Client: What surface of the target does this minibinder cover?

Consultant: A largely helical face of a clostridial YlbF family regulator, mixing polar and charged side chains with aromatic and aliphatic ones.

Client: Here are the sequences.

Target: MNYDALRALEQSLRDSREVLEYKRLKELVEENETTRALIKEHKRLQMLVQMSSMAGQRVPEEEMQRFQQISSLLYAGTDTSRYLVAEMRLQQVMADIYNAINQASGLSLELPGLS

Starting binder: MSILDELKEIIKNSKHADIYFDYLDEIKDLLEAAKKGDDSAFEKIEKLLADARKAVKDDDDDDLALFYIAVNQLMFKLISQ

The two are predicted to dock like this:
């Protein structure tokens, strides 16, 4: 396979508004150690919810309550809210790339957080 | 029943249910527009999230948190299609 197109995609992604804004906001919000810990836990809980949904299992009540509490804290902050939206935007870009690769190859890969 | 459907059932009993459902519908349309290449969609989503907080600030942080989680789940549902 010719990997020149892969290198072009990597560069396009690296230079994209979506990646640059995500990286900028990530660096900004993670300057605060408490915020960094909240974002890490939020991401773990988001993954737990998605994995539980895929497995047809319910999320434990205490984990859902923690997810609610952390989500409220992060969305209350201007910069942390912007970070979460920038992450959503980048996740959409990644899903588009992933789906295009699946269409081209005929391989169906299930990755957490992408589909 | 999906996680999103469960969240919506709880939000139905919220003091501000009409506001949350109007915003969820608008965010759904914006996410679909983003998928079609509308570059302004995510700025509008950010504004709607801020507006929702202002509109319901008079008491119920628990229901607002459920709304935020519902937004997150809506995004993942639309991405997986």
């Amino acid at each position: 396979m010719n990997y020149d197109a892969l290198r072009a995609l990597e560069q396009s992604l690296r230079d994209s508004r979506e990646v640059l804004e995500y990286k900028r906001l990530k660096e900004l919000v993670e300057e605060n150690e408490t915020t960094r810990a909240l974002i890490k836990e939020h991401k773990r809980l988001q993954m737990l919810v998605q994995m539980s949904s895929m497995a047809g299992q319910r999320v434990p009540e205490e984990e859902m309550q923690r997810f609610q509490q952390i989500s409220s804290l992060l969305y209350a902050g201007t910069d942390t809210s912007r970070y979460l939206v920038a992450e959503m935007r980048l996740q959409q870009v990644m899903a588009d790339i992933y789906n295009a690769i699946n269409q081209a190859s005929g391989l169906s890969l299930e990755l957490p957080g992408l589909s | 029943m999906s996680i999103l459907d469960e969240l919506k059932e709880i939000i139905k009993n919220s003091k501000h249910a009409d506001i949350y459902f109007d915003y969820l519908d608008e965010i759904k349309d914006l996410l679909e527009a983003a998928k079609k290449g509308d570059d302004s969609a995510f700025e509008k989503i950010e504004k709607l999230l801020a507006d929702a907080r202002k509109a319901v600030k008079d008491d119920d942080d628990d229901d607002l948190a459920l709304f935020y989680i519902a937004v997150n789940q809506l995004m993942f549902k639309l991405i997986s299609q």

How is each step judged?

Consultant: Against the parent sequence, meaning the best design so far. Nothing is measured in a lab: the structures are predicted, and each effect is called from the model's score for the interface.

Client: What do K35I, F42S, I69V and Q73L do together?

Consultant: They rank far lower, and the model cannot place the binder reliably. In the parent, binder F42 rests on target V85, M88 and R89, binder I69 meets target F67 and Q68, and binder Q73 hydrogen-bonds to target Q50. Losing the ring or that bond may hurt, but neither is tested alone.

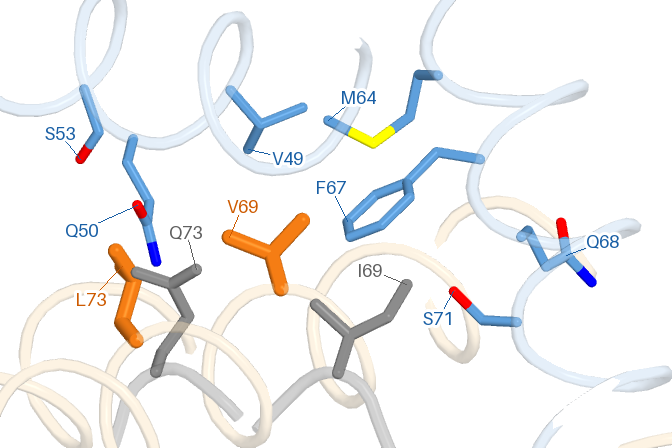
I69V and Q73L near target Q50, F67 and Q68, with old side chains gray, new ones orange and target residues blue. Dashes in these pictures mark polar contacts in a single prediction; the text counts only contacts that most of the models share.

Client: And E43D, E46N and I69G?

Consultant: That variant is far inferior by the score, with no dependable pose. Binder E43 has no stable contact to lose, whereas binder E46 gives up its charge pairing with target R82, and glycine removes the side chain facing target F67.

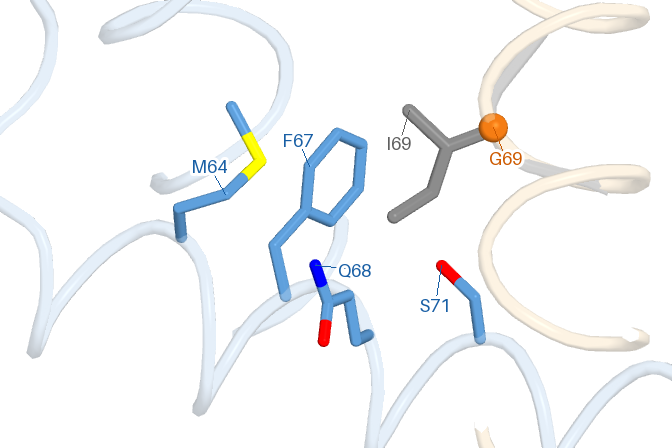
I69G, overlaid on the parent's pose, near target F67 and Q68.

Client: What about E46N alone?

Consultant: It is predicted to bind much worse, again without a settled pose. On binder helix 3, the glutamate lies against target V85 and forms a salt bridge with target R82. Asparagine is shorter and neutral, so reach, charge or both probably matter.

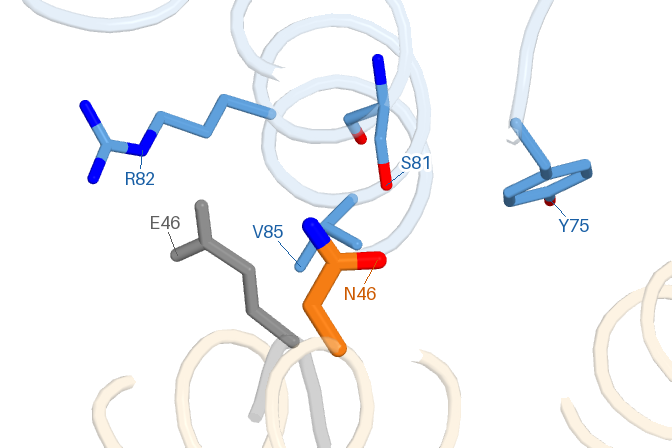
E46N, overlaid on the parent's pose, near target R82 and V85.

Client: How do I3L, E46Y and F76Q fare?

Consultant: They rank far lower, leaving the placement uncertain. Binder I3 originally touches target V49, and F76 on binder helix 4 lies against target Q46, Q50, Q91 and G113. Glutamine lacks that broad nonpolar face, though removing binder E46 could be enough.

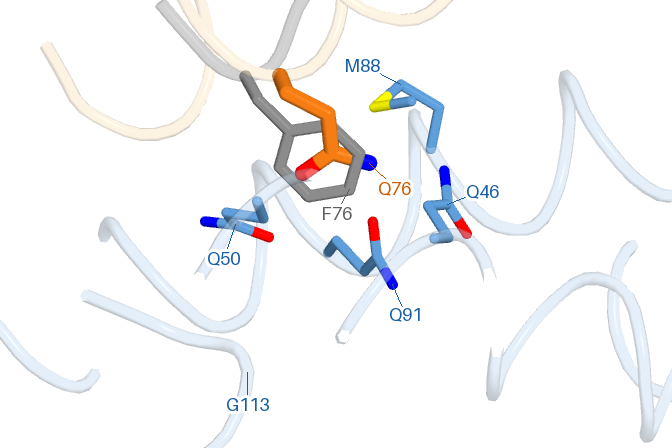
F76Q near target Q46, Q50 and Q91.

Client: K35I, L49N and Y68L?

Consultant: Much worse binding is predicted, and no trustworthy pose emerges. Binder K35 only grazes the target, but binder L49 and Y68 both lean on target Y75. A polar asparagine and a smaller leucine may cover its ring poorly.

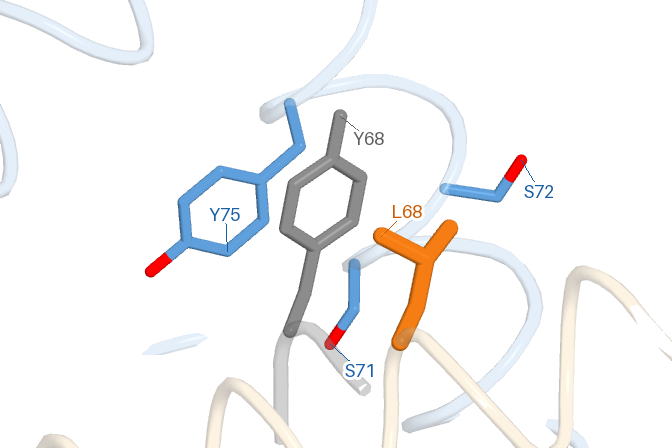
Y68L near target S71, S72 and Y75.

Client: What happens with F42L, E46P, Y68K and Q73R?

Consultant: By the score they are far inferior, with no reliable complex to inspect. The binder loses two contacting rings and its salt bridge to target R82, and proline may also distort helix 3.

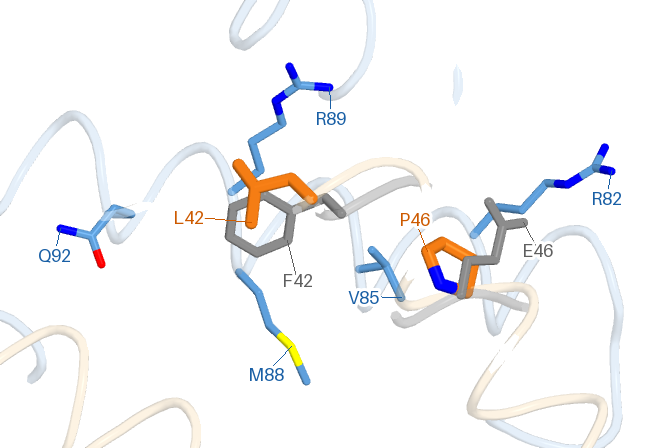
F42L and E46P, overlaid on the parent's pose, near target R82, V85, M88 and R89.

Client: And K35N, F42E, F76L and S80T?

Consultant: These rank far lower and have no convincing pose, so the starting design remains the parent. Binder S80 originally touches target S115. Likelier causes are the charge placed beside target V85 and M88 and the loss of the binder's F76 ring.

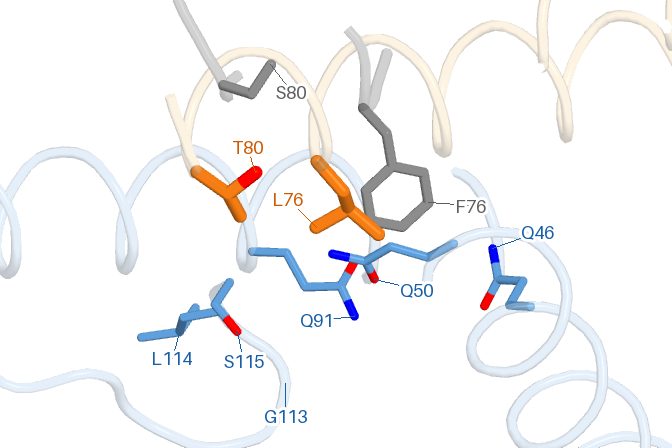
F76L and S80T near target Q46, Q50, Q91 and S115.

Client: What about I69S, N72G and F76Y?

Consultant: This set ranks far higher and becomes the parent sequence. On helix 4, binder S69 gives up isoleucine's contact with target F67, G72 loses the hydrogen bond to target Q46, and Y76 now lies on target V49 and F67. The pose shifts: binder R53 gains a hydrogen bond to target S81, while binder I3 and L66 lose their contacts. Smaller side chains may let the helix settle differently, but no single mutation can take the credit.

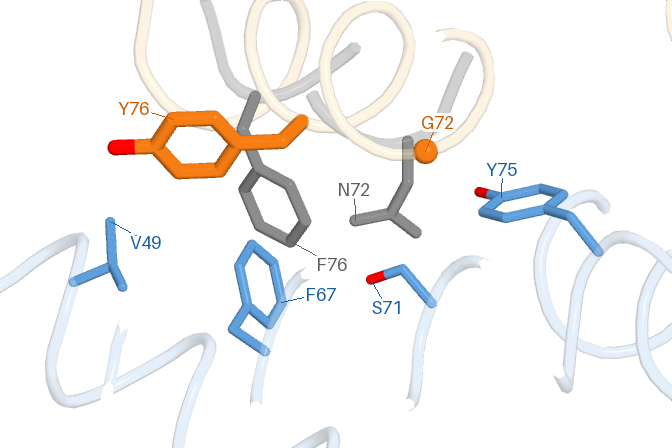
F76Y and N72G, with the old binder overlaid on the new pose, near target V49, F67, S71 and Y75.

Client: How about F42W, Y68F, Y76F and Q81N?

Consultant: They are predicted to bind better, and all four carry forward. Binder W42 keeps the same partners, target V85, M88, R89 and Q92, perhaps covering them more fully. Binder F68 also keeps its neighbours, the restored F76 adds target Q46, and N81 stays peripheral. Nearby, binder D39 trades a backbone hydrogen bond for a salt bridge with target R89, though it also approaches the like-charged target E18. Which mutation helps is unresolved.

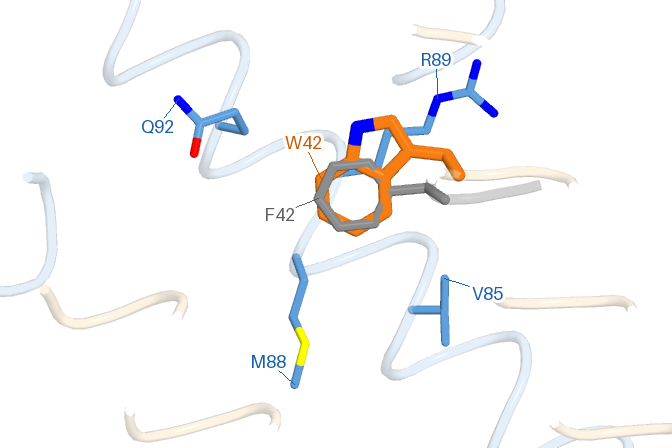
F42W near target V85, M88, R89 and Q92.

Client: What does G72D do?

Consultant: It is far superior by the score and joins the parent sequence. Glycine only brushes target S71 and Y75, whereas aspartate hydrogen-bonds to target H42, Q46 and Y75 and sits against target F67. A short carboxylate accepting bonds from several donors plausibly anchors helix 4, outweighing a few contacts lost elsewhere.

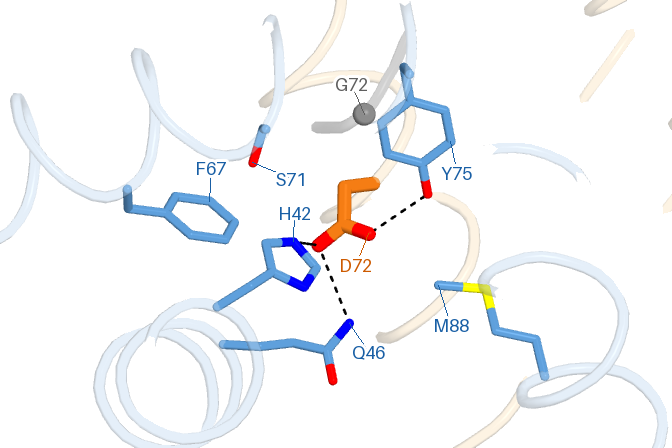
G72D near target H42, Q46, F67 and Y75.

Client: And I79Q?

Consultant: It ranks far lower. Near the end of binder helix 4, isoleucine rests on target Q91. Glutamine adds contacts with target M88 and Q92, including a hydrogen bond to the M88 backbone, but binder D72 swaps its bond to target Y75 for one to target S71. The new contacts may not repay partly burying a polar amide.

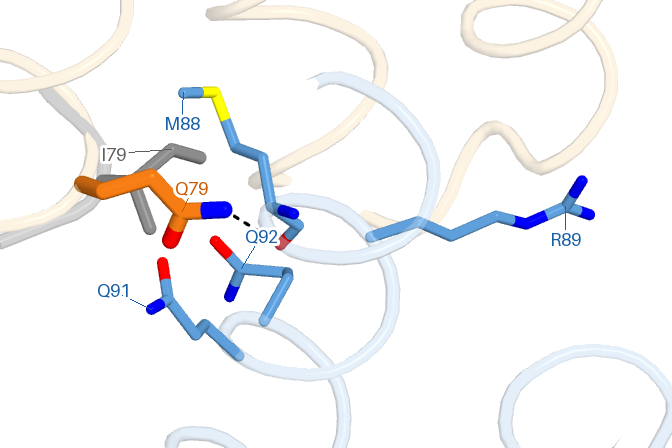
I79Q near target M88, Q91 and Q92.

Client: What about the shorter amide, I79N?

Consultant: It is predicted to bind worse than the parent, by a smaller margin. Asparagine also bonds to the backbone of target M88, but leaves target Q91. Binder D72 keeps its bonds here, which suggests the nonpolar isoleucine matters in itself.

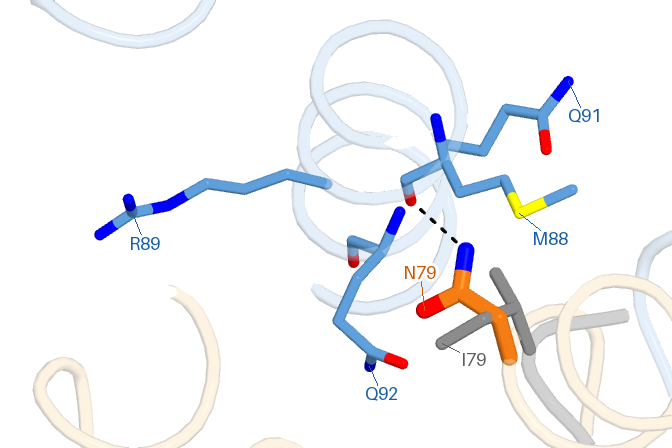
I79N near target M88, Q91 and Q92.

Client: E46Q, R53L, L66P and F68A?

Consultant: The combination is far inferior by the score. Binder Q46 gains a hydrogen bond to target S81, but leucine cannot make binder R53's bonds to target S81 and the Y75 backbone. Binder A68 no longer reaches target Y75, and proline may strain helix 4. Any of these could contribute.

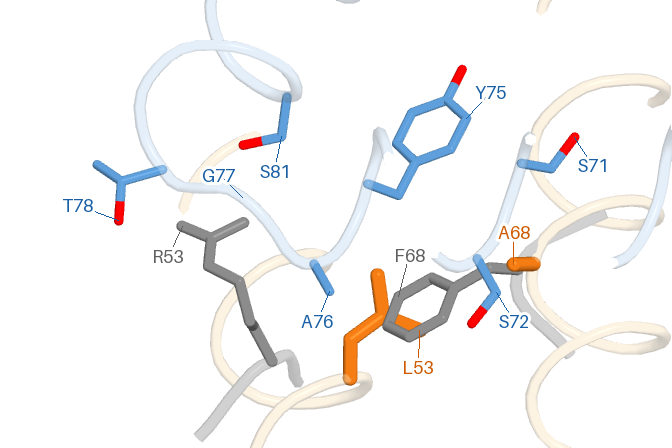
R53L and F68A near target S72, Y75, A76 and S81.

Client: How does I79Y compare?

Consultant: It ranks far lower. Tyrosine touches target M88 and Q92 as well as Q91, while binder F76 loses target M47. The ring may be too bulky, nudging the helix. Along with the two amides, this points to a compact nonpolar residue here.

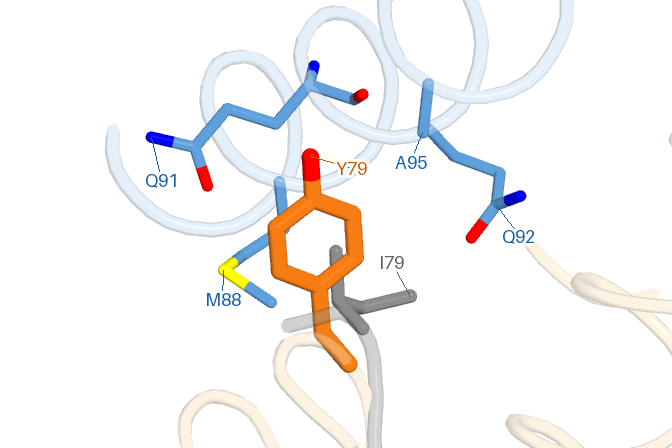
I79Y near target M88, Q91 and Q92.

Client: And A65E?

Consultant: Predicted binding is much worse. Early in binder helix 4, alanine sits against target Q68, and glutamate extends to target Q69 and S72 too. The contacts do not explain the drop, though confining a charge without a partner could be costly.

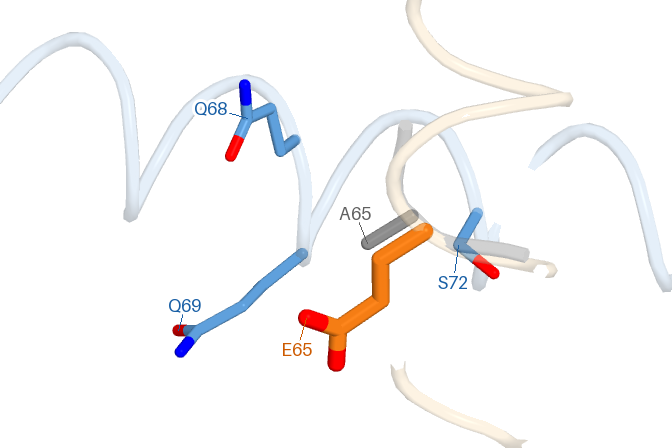
A65E near target Q68, Q69 and S72.

Client: What about K35E, E46R, A65G and S80V?

Consultant: They are far inferior by the score, and the pose moves. Binder R46 brings a positive charge close to target R82, binder G65 only skims target Q68, and binder E35 and V80 make no lasting contact. Binder E43 also loses its salt bridges to target R17 and R89. Repulsion is a plausible contributor, though it is not isolated.

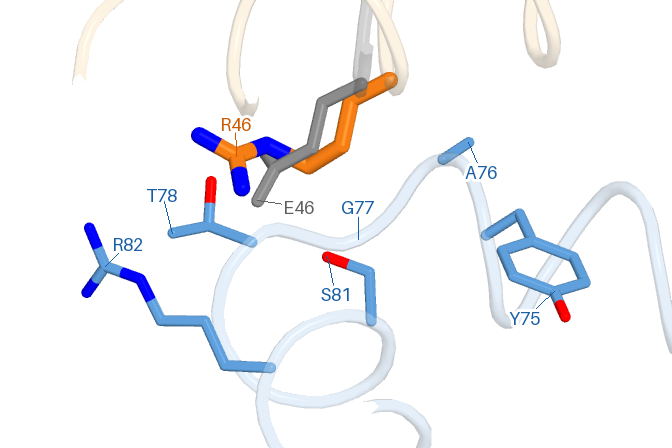
E46R, with the old binder overlaid on the new pose, near target S81 and R82.

Client: Which design comes out on top?

Consultant: The one completed by G72D, which ranks far higher than the start and has a confidently predicted interface. Overall it carries F42W, Y68F, I69S, N72D and Q81N.

Final binder: MSILDELKEIIKNSKHADIYFDYLDEIKDLLEAAKKGDDSAWEKIEKLLADARKAVKDDDDDDLALFFSAVDQLMFKLISN

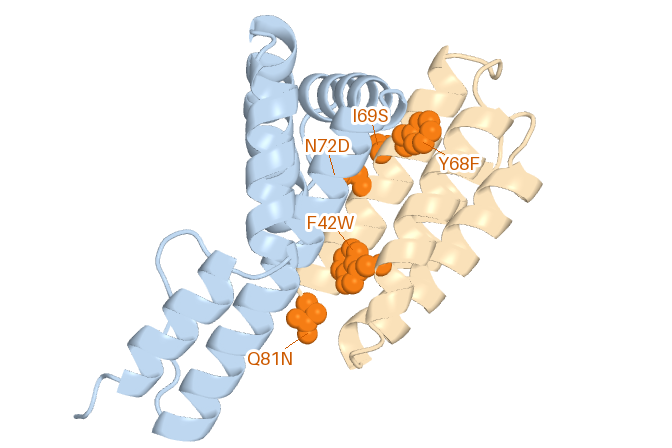
The whole final complex, with the target pale blue, the binder pale orange and side chains that differ from the start as orange spheres.

Client: So what does this target want from a binder?

Consultant: The predictions favor an interface carried by helices 3 and 4. The clearest gain comes from aspartate at binder position 72, facing target H42, Q46 and Y75. Single mutations also support glutamate at binder 46, near target V85, a small alanine at binder 65 and isoleucine at binder 79.

Evidence for the rest comes from contacts and grouped mutations. It favors aromatic rings at binder 42, 68 and 76, leucine at binder 49 against target Y75, and a small serine at binder 69. Binder R53 supplies hydrogen bonds, and the acidic binder residues D39 and E43 pair with target R89.

The predictions argue against removing the acid at binder 46, putting glutamate at 65, placing amides or a bulky ring at 79, and assuming that more contacts make a better design.